# Substitutions in a minibinder against a BppU N-terminal domain-containing protein

The target was a BppU N-terminal domain-containing protein from an Akkermansiaceae bacterium.

Target sequence: MPIIRKVTDIAAAGTFFPLQGSQYEYLPFNALIEFAIVNRDATGTNDLKATVYSGSDVLQEQANVDVKATATAVYPDDFLLQDVAAAGERIGVQLDSVASANAICLTVVRITPL

Starting binder sequence: SVQRNVNEVSALLDKVKTLKDADAVLDRIVELGQDNVEFLQRVLAVTEKKADAATDPTVKALYNDIITTVKQYIEAQ

Predicted structure:
Amino acid sequence: MPIIRKVTDIAAAGTFFPLQGSQYEYLPFNALIEFAIVNRDATGTNDLKATVYSGSDVLQEQANVDVKATATAVYPDDFLLQDVAAAGERIGVQLDSVASANAICLTVVRITPL
Amino acid sequence: SVQRNVNEVSALLDKVKTLKDADAVLDRIVELGQDNVEFLQRVLAVTEKKADAATDPTVKALYNDIITTVKQYIEAQ
């Protein structure tokens, strides 16, 4: 089962796509996709927004990213978003900073072939 | 080889003091551990030993986070 782990340092007012360029950005098979996204830097509430998509499905749009200052995302508790996606579909996370300081975000994606 | 990869990760584990250090180790564990349960099991054993020996509560907590993650990766195989 493939697992994507990406730590992103997001500059103030920046937009980042942590899954872009990943081997599994475009799914090679039908899969259950489970996403964990946590904000490492609690410098201010609501300073990081996430949009999560799987193919044509928007699972979350511009939602506040919860703060969790640990090295890990705990399965299943931190994997709050999921979808079943077909081979060839693109999975993605868009992170938008709305703060004046850098934010550090952990993104973990579990990809279970079906 | 699995032993060479385990030695590399063990050396990285010895340098863990911050969350950023733990991120670097975990990134490497994910890369080396894809479809390699033996590697993950040996890394788990090494990390558990280092966690038991650690006296700094911050470092011990980081090792415990790594242990939790590696266990989840093993179960995912």

All structures were predicted, and every binding outcome was computed from them rather than measured.

## Design 1: L to I at position 26, T to I at position 68

This design outperformed the starting binder in silico and became the incumbent. In the binder's helix 4, T68 had made no lasting contact, whereas I68 rested against target T72, so added nonpolar contact may have helped. In helix 2, I26 kept the leucine's contact with target R5 but lost that with A71. Binder A76 also reached target I3, while binder V30 and Q72 lost some packing.

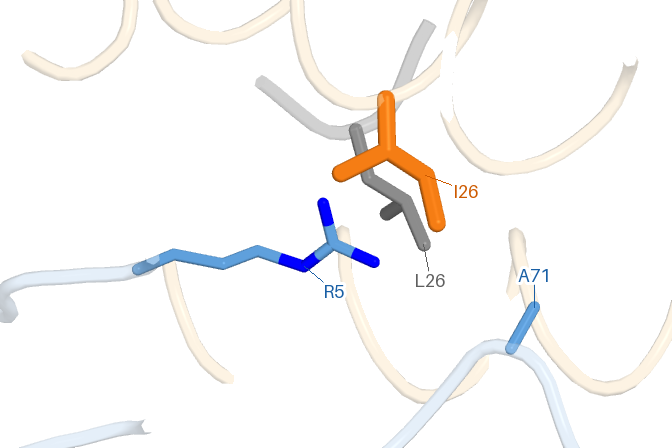
L to I at position 26 beside target R5 and A71, with the old side chain gray, the new one orange and target residues blue. In every panel, a dashed line is a polar contact in that particular model; the text counts only contacts that most of the models share.

## Design 2: Q to V at position 72, Y to V at position 73

Predicted binding was greatly reduced relative to the incumbent, and no reliable complex emerged. In helix 4, binder Q72 had hydrogen-bonded to the backbone of target A73 and Y75, and binder Y73 had lain against target I3. Valine's short, nonpolar side chain could probably replace neither.

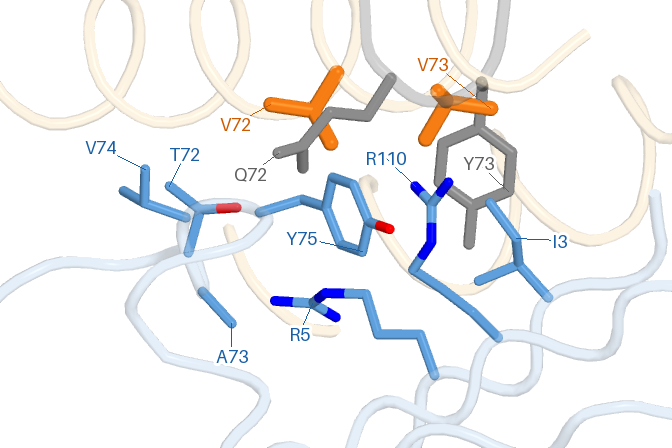
Q to V at position 72 and Y to V at position 73, with target I3, A73 and Y75.

## Design 3: D to E at position 65, I to Q at position 68

The pair scored below the incumbent. Binder E65 kept the aspartate's hydrogen bond to the target A71 backbone and added one to the T72 backbone, but Q68 gave up the isoleucine's packing against T72. Binder Q72 also lost its bond to target Y75, while Y73 gained one to the target I3 backbone. The new polar contacts apparently did not repay the losses.

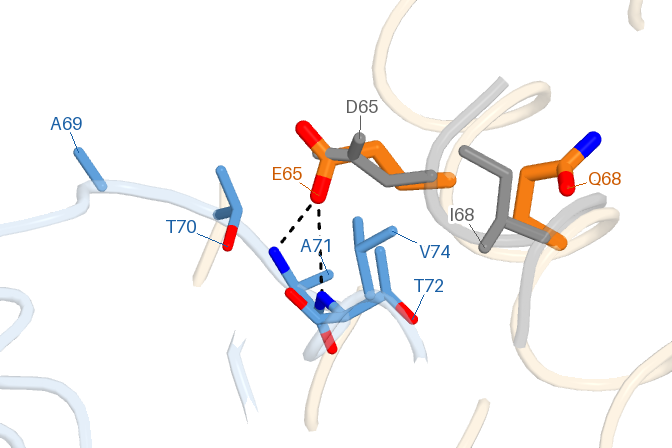
D to E at position 65 and I to Q at position 68, along target A69 to T72.

## Design 4: I to H at position 68, A to Y at position 76

Computed binding went down sharply, although both helix 4 residues gained contacts. Binder H68 touched target T72 and V74 and hydrogen-bonded to the Y75 backbone, which binder Q72 no longer did. Binder Y76 kept the alanine's contacts with target M1 and I3 and added a hydrogen bond to R110. The contacts did not explain so large a decline.

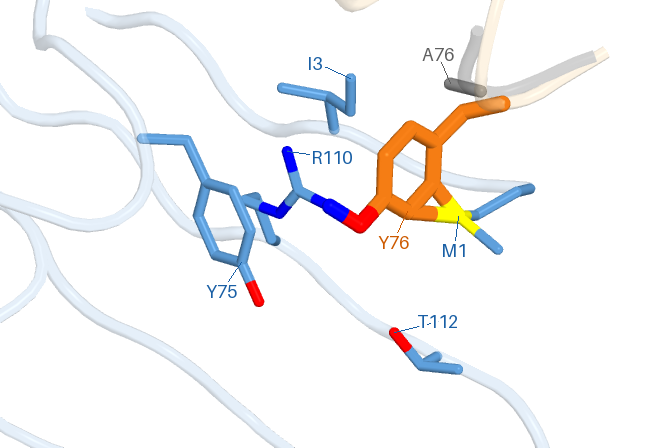
A to Y at position 76, with target M1, I3 and R110.

## Design 5: K to M at position 20, D to N at position 27, A to E at position 76

This design was far inferior to the incumbent by the score. In helix 2, binder M20 traded a salt bridge with target D9 for packing on I104, and N27 made only a neutral hydrogen bond to target R5, where aspartate had paired with its charge. Binder E76 formed a salt bridge with target R110 but lost the contact with I3 and the backbone bond to M1. The original charge pairs may have mattered more than the new one.

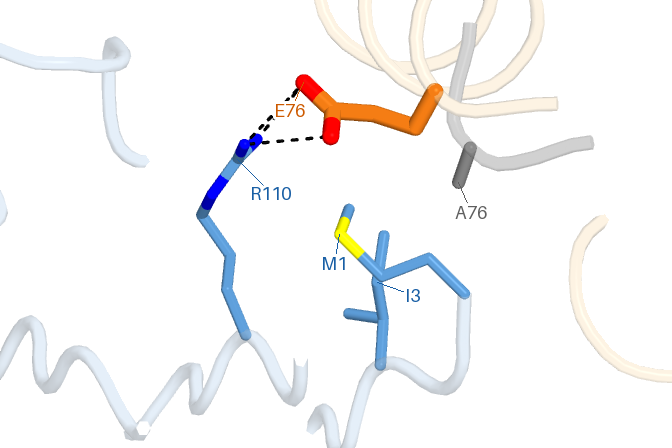
A to E at position 76, with target M1, I3 and R110.

## Design 6: I to D at position 26, I to L at position 68

These substitutions underperformed the incumbent in silico. Binder D26 added a salt bridge to target R5, and L68 touched target T72 as isoleucine had, but binder L19, D65 and A76 each lost some packing. Because binder D23 and D27 already engaged R5, another carboxylate may have crowded like charges together.

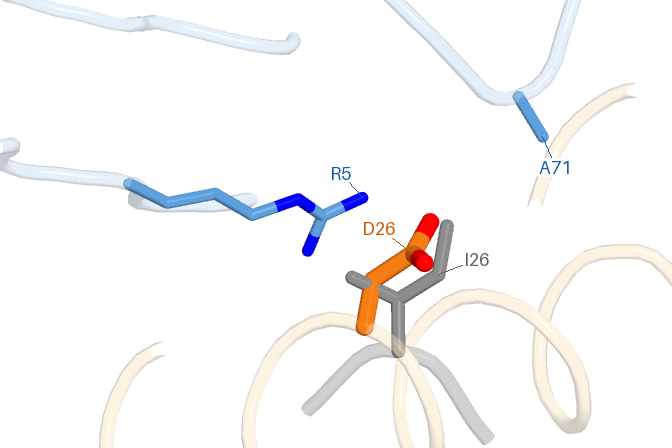
I to D at position 26, beside target R5 and A71.

## Design 7: D to Q at position 23, Q to Y at position 34

The result scored far below the incumbent. Binder D23, in helix 2, had formed salt bridges with target R5 and R40 and touched V7. Q23 still hydrogen-bonded to these arginines but could not offset their charge, a likely cause of the decline. In the binder's loop, Q34 had only grazed target I3, and Y34 found no stable partner.

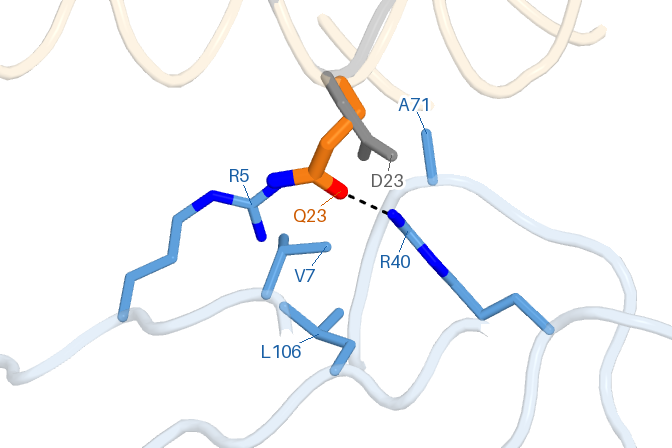
D to Q at position 23, among target R5, V7 and R40.

## Design 8: L to R at position 19, Q to E at position 34

Predicted binding was much reduced. Binder L19 had nestled against the target loop at A69, T70 and A71. R19 kept only A71 of these and brought its positive charge close to target R40, which was probably repulsive. Binder D65 also lost its hydrogen bond to target A71, and E34 made no persistent contact.

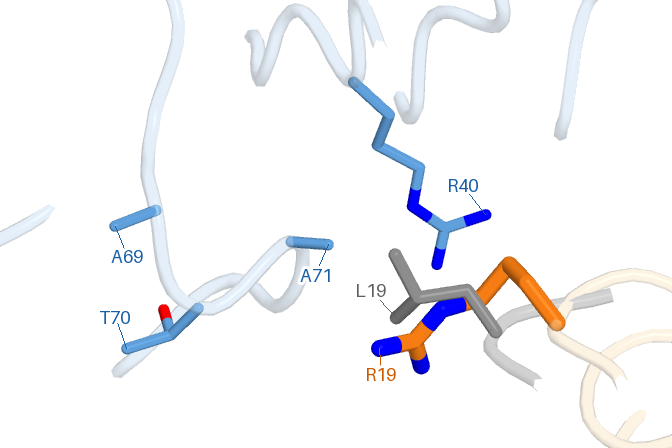
L to R at position 19, with target R40 and A69 to A71.

## Design 9: N to D at position 36, D to E at position 65

Computed binding went down from the incumbent's level. Binder loop position 36 had no steady contact with the target before or after, which cast suspicion on position 65. There, glutamate lay against target T70, A71 and T72 without the aspartate's bond to the A71 backbone. That bond had survived in design 3, which also scored lower, so a poorer fit of the longer side chain was the more consistent inference.

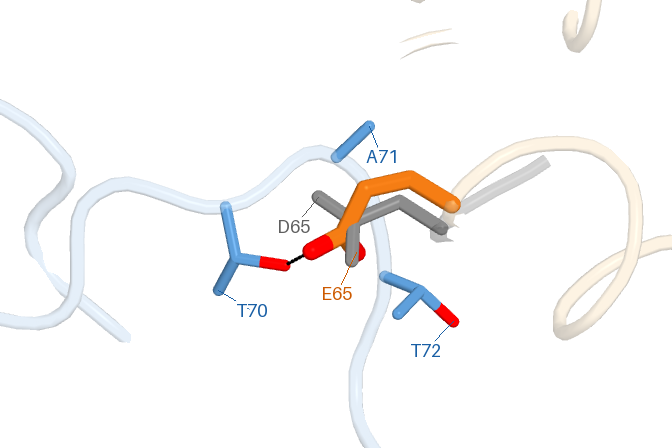
D to E at position 65, beside target T70, A71 and T72.

## Design 10: D to W at position 23, D to I at position 65

This design underperformed the incumbent by a wide margin, and its placement on the target was uncertain. Tryptophan could not supply binder D23's salt bridges to target R5 and R40, nor could an isoleucine side chain hydrogen-bond to target A71 as D65 had. Removing polar anchors from helices 2 and 4 together plausibly undid the interface.

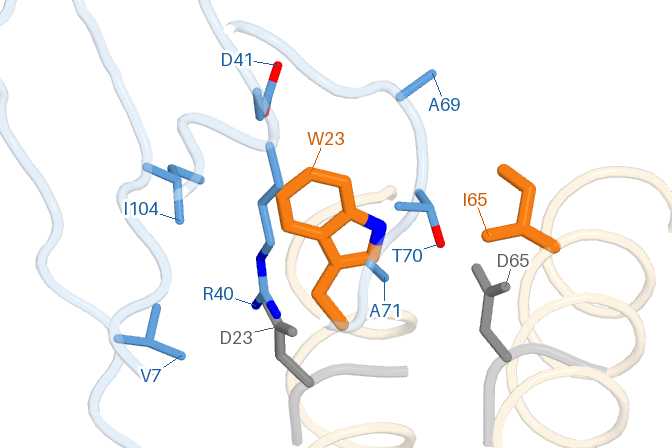
D to W at position 23 and D to I at position 65, with target V7, R40 and A71.

## Design 11: D to V at position 23, I to Q at position 26, D to Q at position 65

By the score, the combination was greatly inferior, and it yielded no dependable binding geometry. It removed the charge facing target R5 and R40, made the nonpolar neighbor of R5 polar, and put a longer, neutral side chain opposite target A71. Any of these could have contributed.

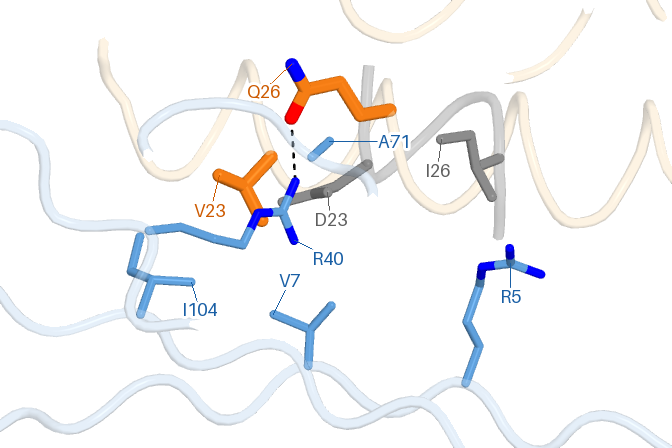
D to V at position 23 and I to Q at position 26, with target R5, V7 and R40.

## Design 12: L to Y at position 19, K to R at position 20, A to K at position 61

Predicted binding was improved, and this design became the incumbent. Binder Y19 preserved the leucine's packing on target A69 to A71, extended it to R40, and hydrogen-bonded to the A69 backbone. In helix 4, K61 also bonded to that backbone, which alanine had not reached. These gains may have outweighed the losses: binder R20 only brushed target D9 and I104, where lysine had made a salt bridge to D9, and binder Q72 released target Y75.

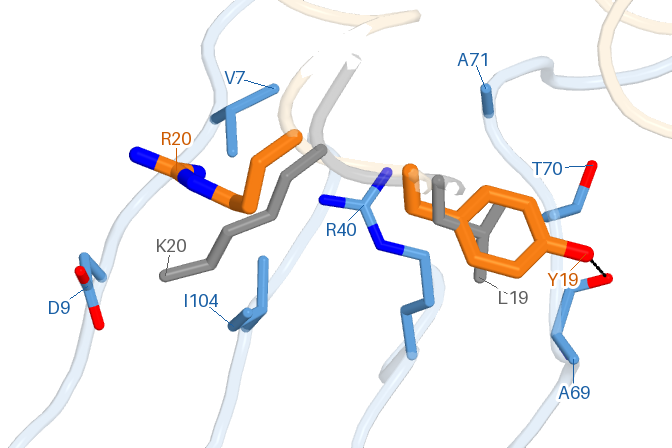
L to Y at position 19 and K to R at position 20, with target D9, R40 and A69 to A71.

## Design 13: D to Q at position 65, A to E at position 76

The design scored well below the new incumbent, a large drop that left no trustworthy model of the complex. Binder D65 had held the target A71 backbone, and A76 had sat against target M1 and I3. Longer side chains may have fitted poorly at these points along helix 4.

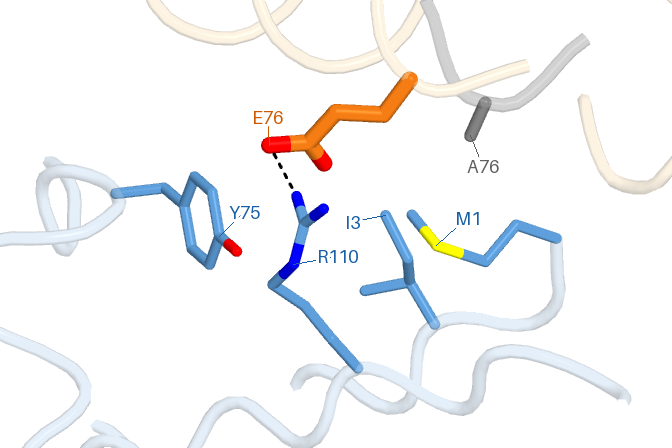
A to E at position 76, with target M1, I3 and R110.

## Design 14: D to E at position 23, D to F at position 27, I to K at position 68

Computed binding went down steeply, and the binder could not be placed with confidence. E23 retained a negative charge, but F27 could not form the aspartate's salt bridge with target R5, and K68 put a charge where isoleucine had packed on target T72. Whether glutamate alone would serve at position 23 remained unknown.

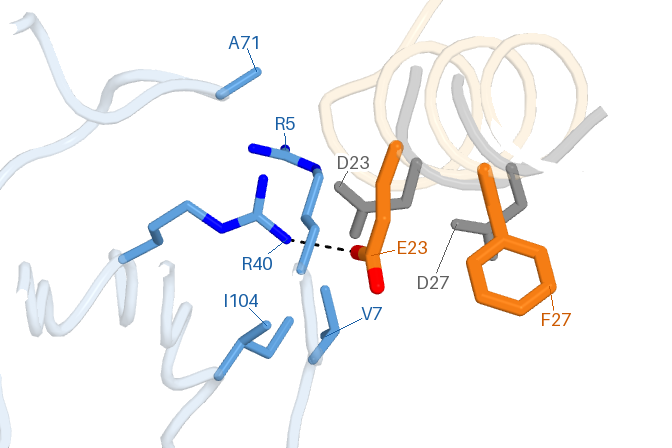
D to E at position 23 and D to F at position 27, with target R5, V7 and R40.

## Design 15: V to E at position 30, Q to M at position 34

This pair was superior by the score and replaced the incumbent. Neither original residue had been in steady contact with the target. Binder M34 now packed against target I3, a good match for its flexible, nonpolar side chain. E30 only skimmed target R5, though it may have added electrostatic attraction. Binder Q72 also regained its bond to the target Y75 backbone.

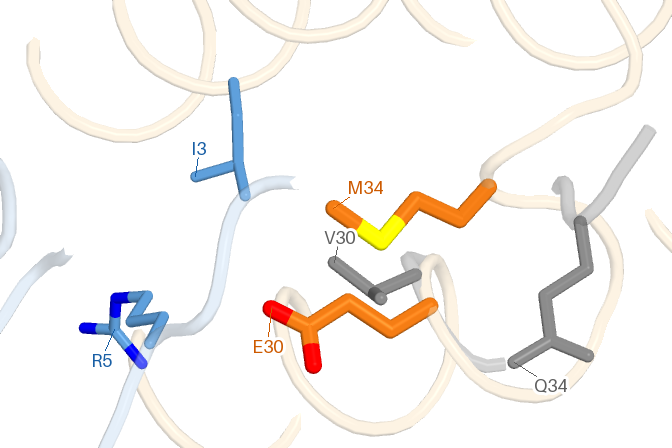
Q to M at position 34 and V to E at position 30, with target I3 and R5.

## Design 16: Y to W at position 19, D to N at position 65

In silico, this design greatly underperformed the incumbent. Binder W19 touched only target A71, losing the tyrosine's wider packing and its bond to A69. N65 bonded to the backbone of target T70 instead of A71, and binder T69 lost its hydrogen bond to target T72. Although chemically conservative, the substitutions appeared to loosen the hold on this loop.

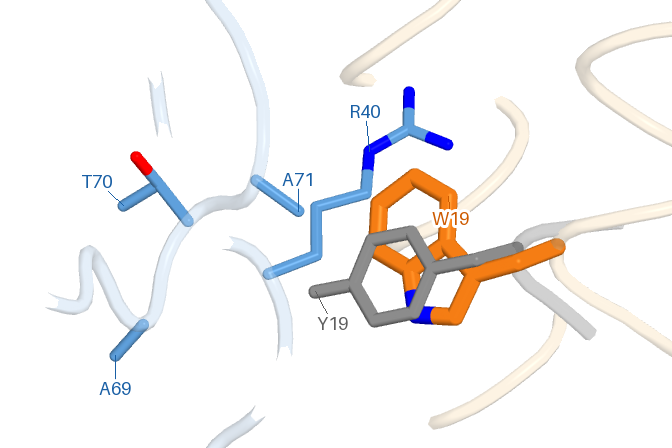
Y to W at position 19, with target R40 and A69 to A71.

## The final design

Design 15 was the best overall and scored far above the start, with a confidently predicted interface. It carried the substitutions from designs 1, 12 and 15, and in its model binder R20 formed a salt bridge with target D9.

Final binder sequence: SVQRNVNEVSALLDKVKTYRDADAVIDRIEELGMDNVEFLQRVLAVTEKKADAATDPTVKKLYNDIIITVKQYIEAQ

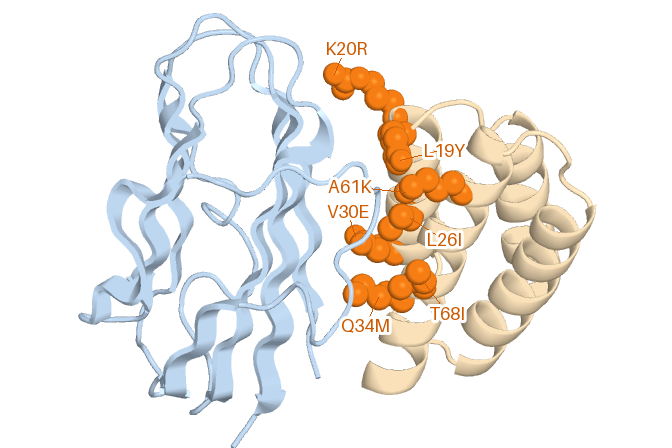
The whole final complex, with the target pale blue, the binder pale orange and side chains that differ from the start as orange spheres.

## What the target wanted from a binder

Substitutions were always tested in groups, so each positional preference was an inference. Along the target's strands, the predictions favored binder aspartates at positions 23 and 27, the first pairing with R5 and R40 and the second with R5. Isoleucine at 26 packed beside R5, and a basic residue at 20 complemented target D9.

Against the target loop from A69 to Y75, they favored backbone hydrogen bonds from binder Y19, K61, D65 and Q72, with binder I68 and T69 engaging target T72. Near target M1 and I3, they favored nonpolar packing from binder M34, Y73 and a small A76.

The predictions disfavored every design that replaced binder D23, D27, D65 or A76, even conservatively. They also argued against arginine or tryptophan at 19, polar residues at 26, and short valines at 72 and 73. Extra hydrogen bonds or salt bridges, including those to target R110, did not by themselves signal better predicted binding.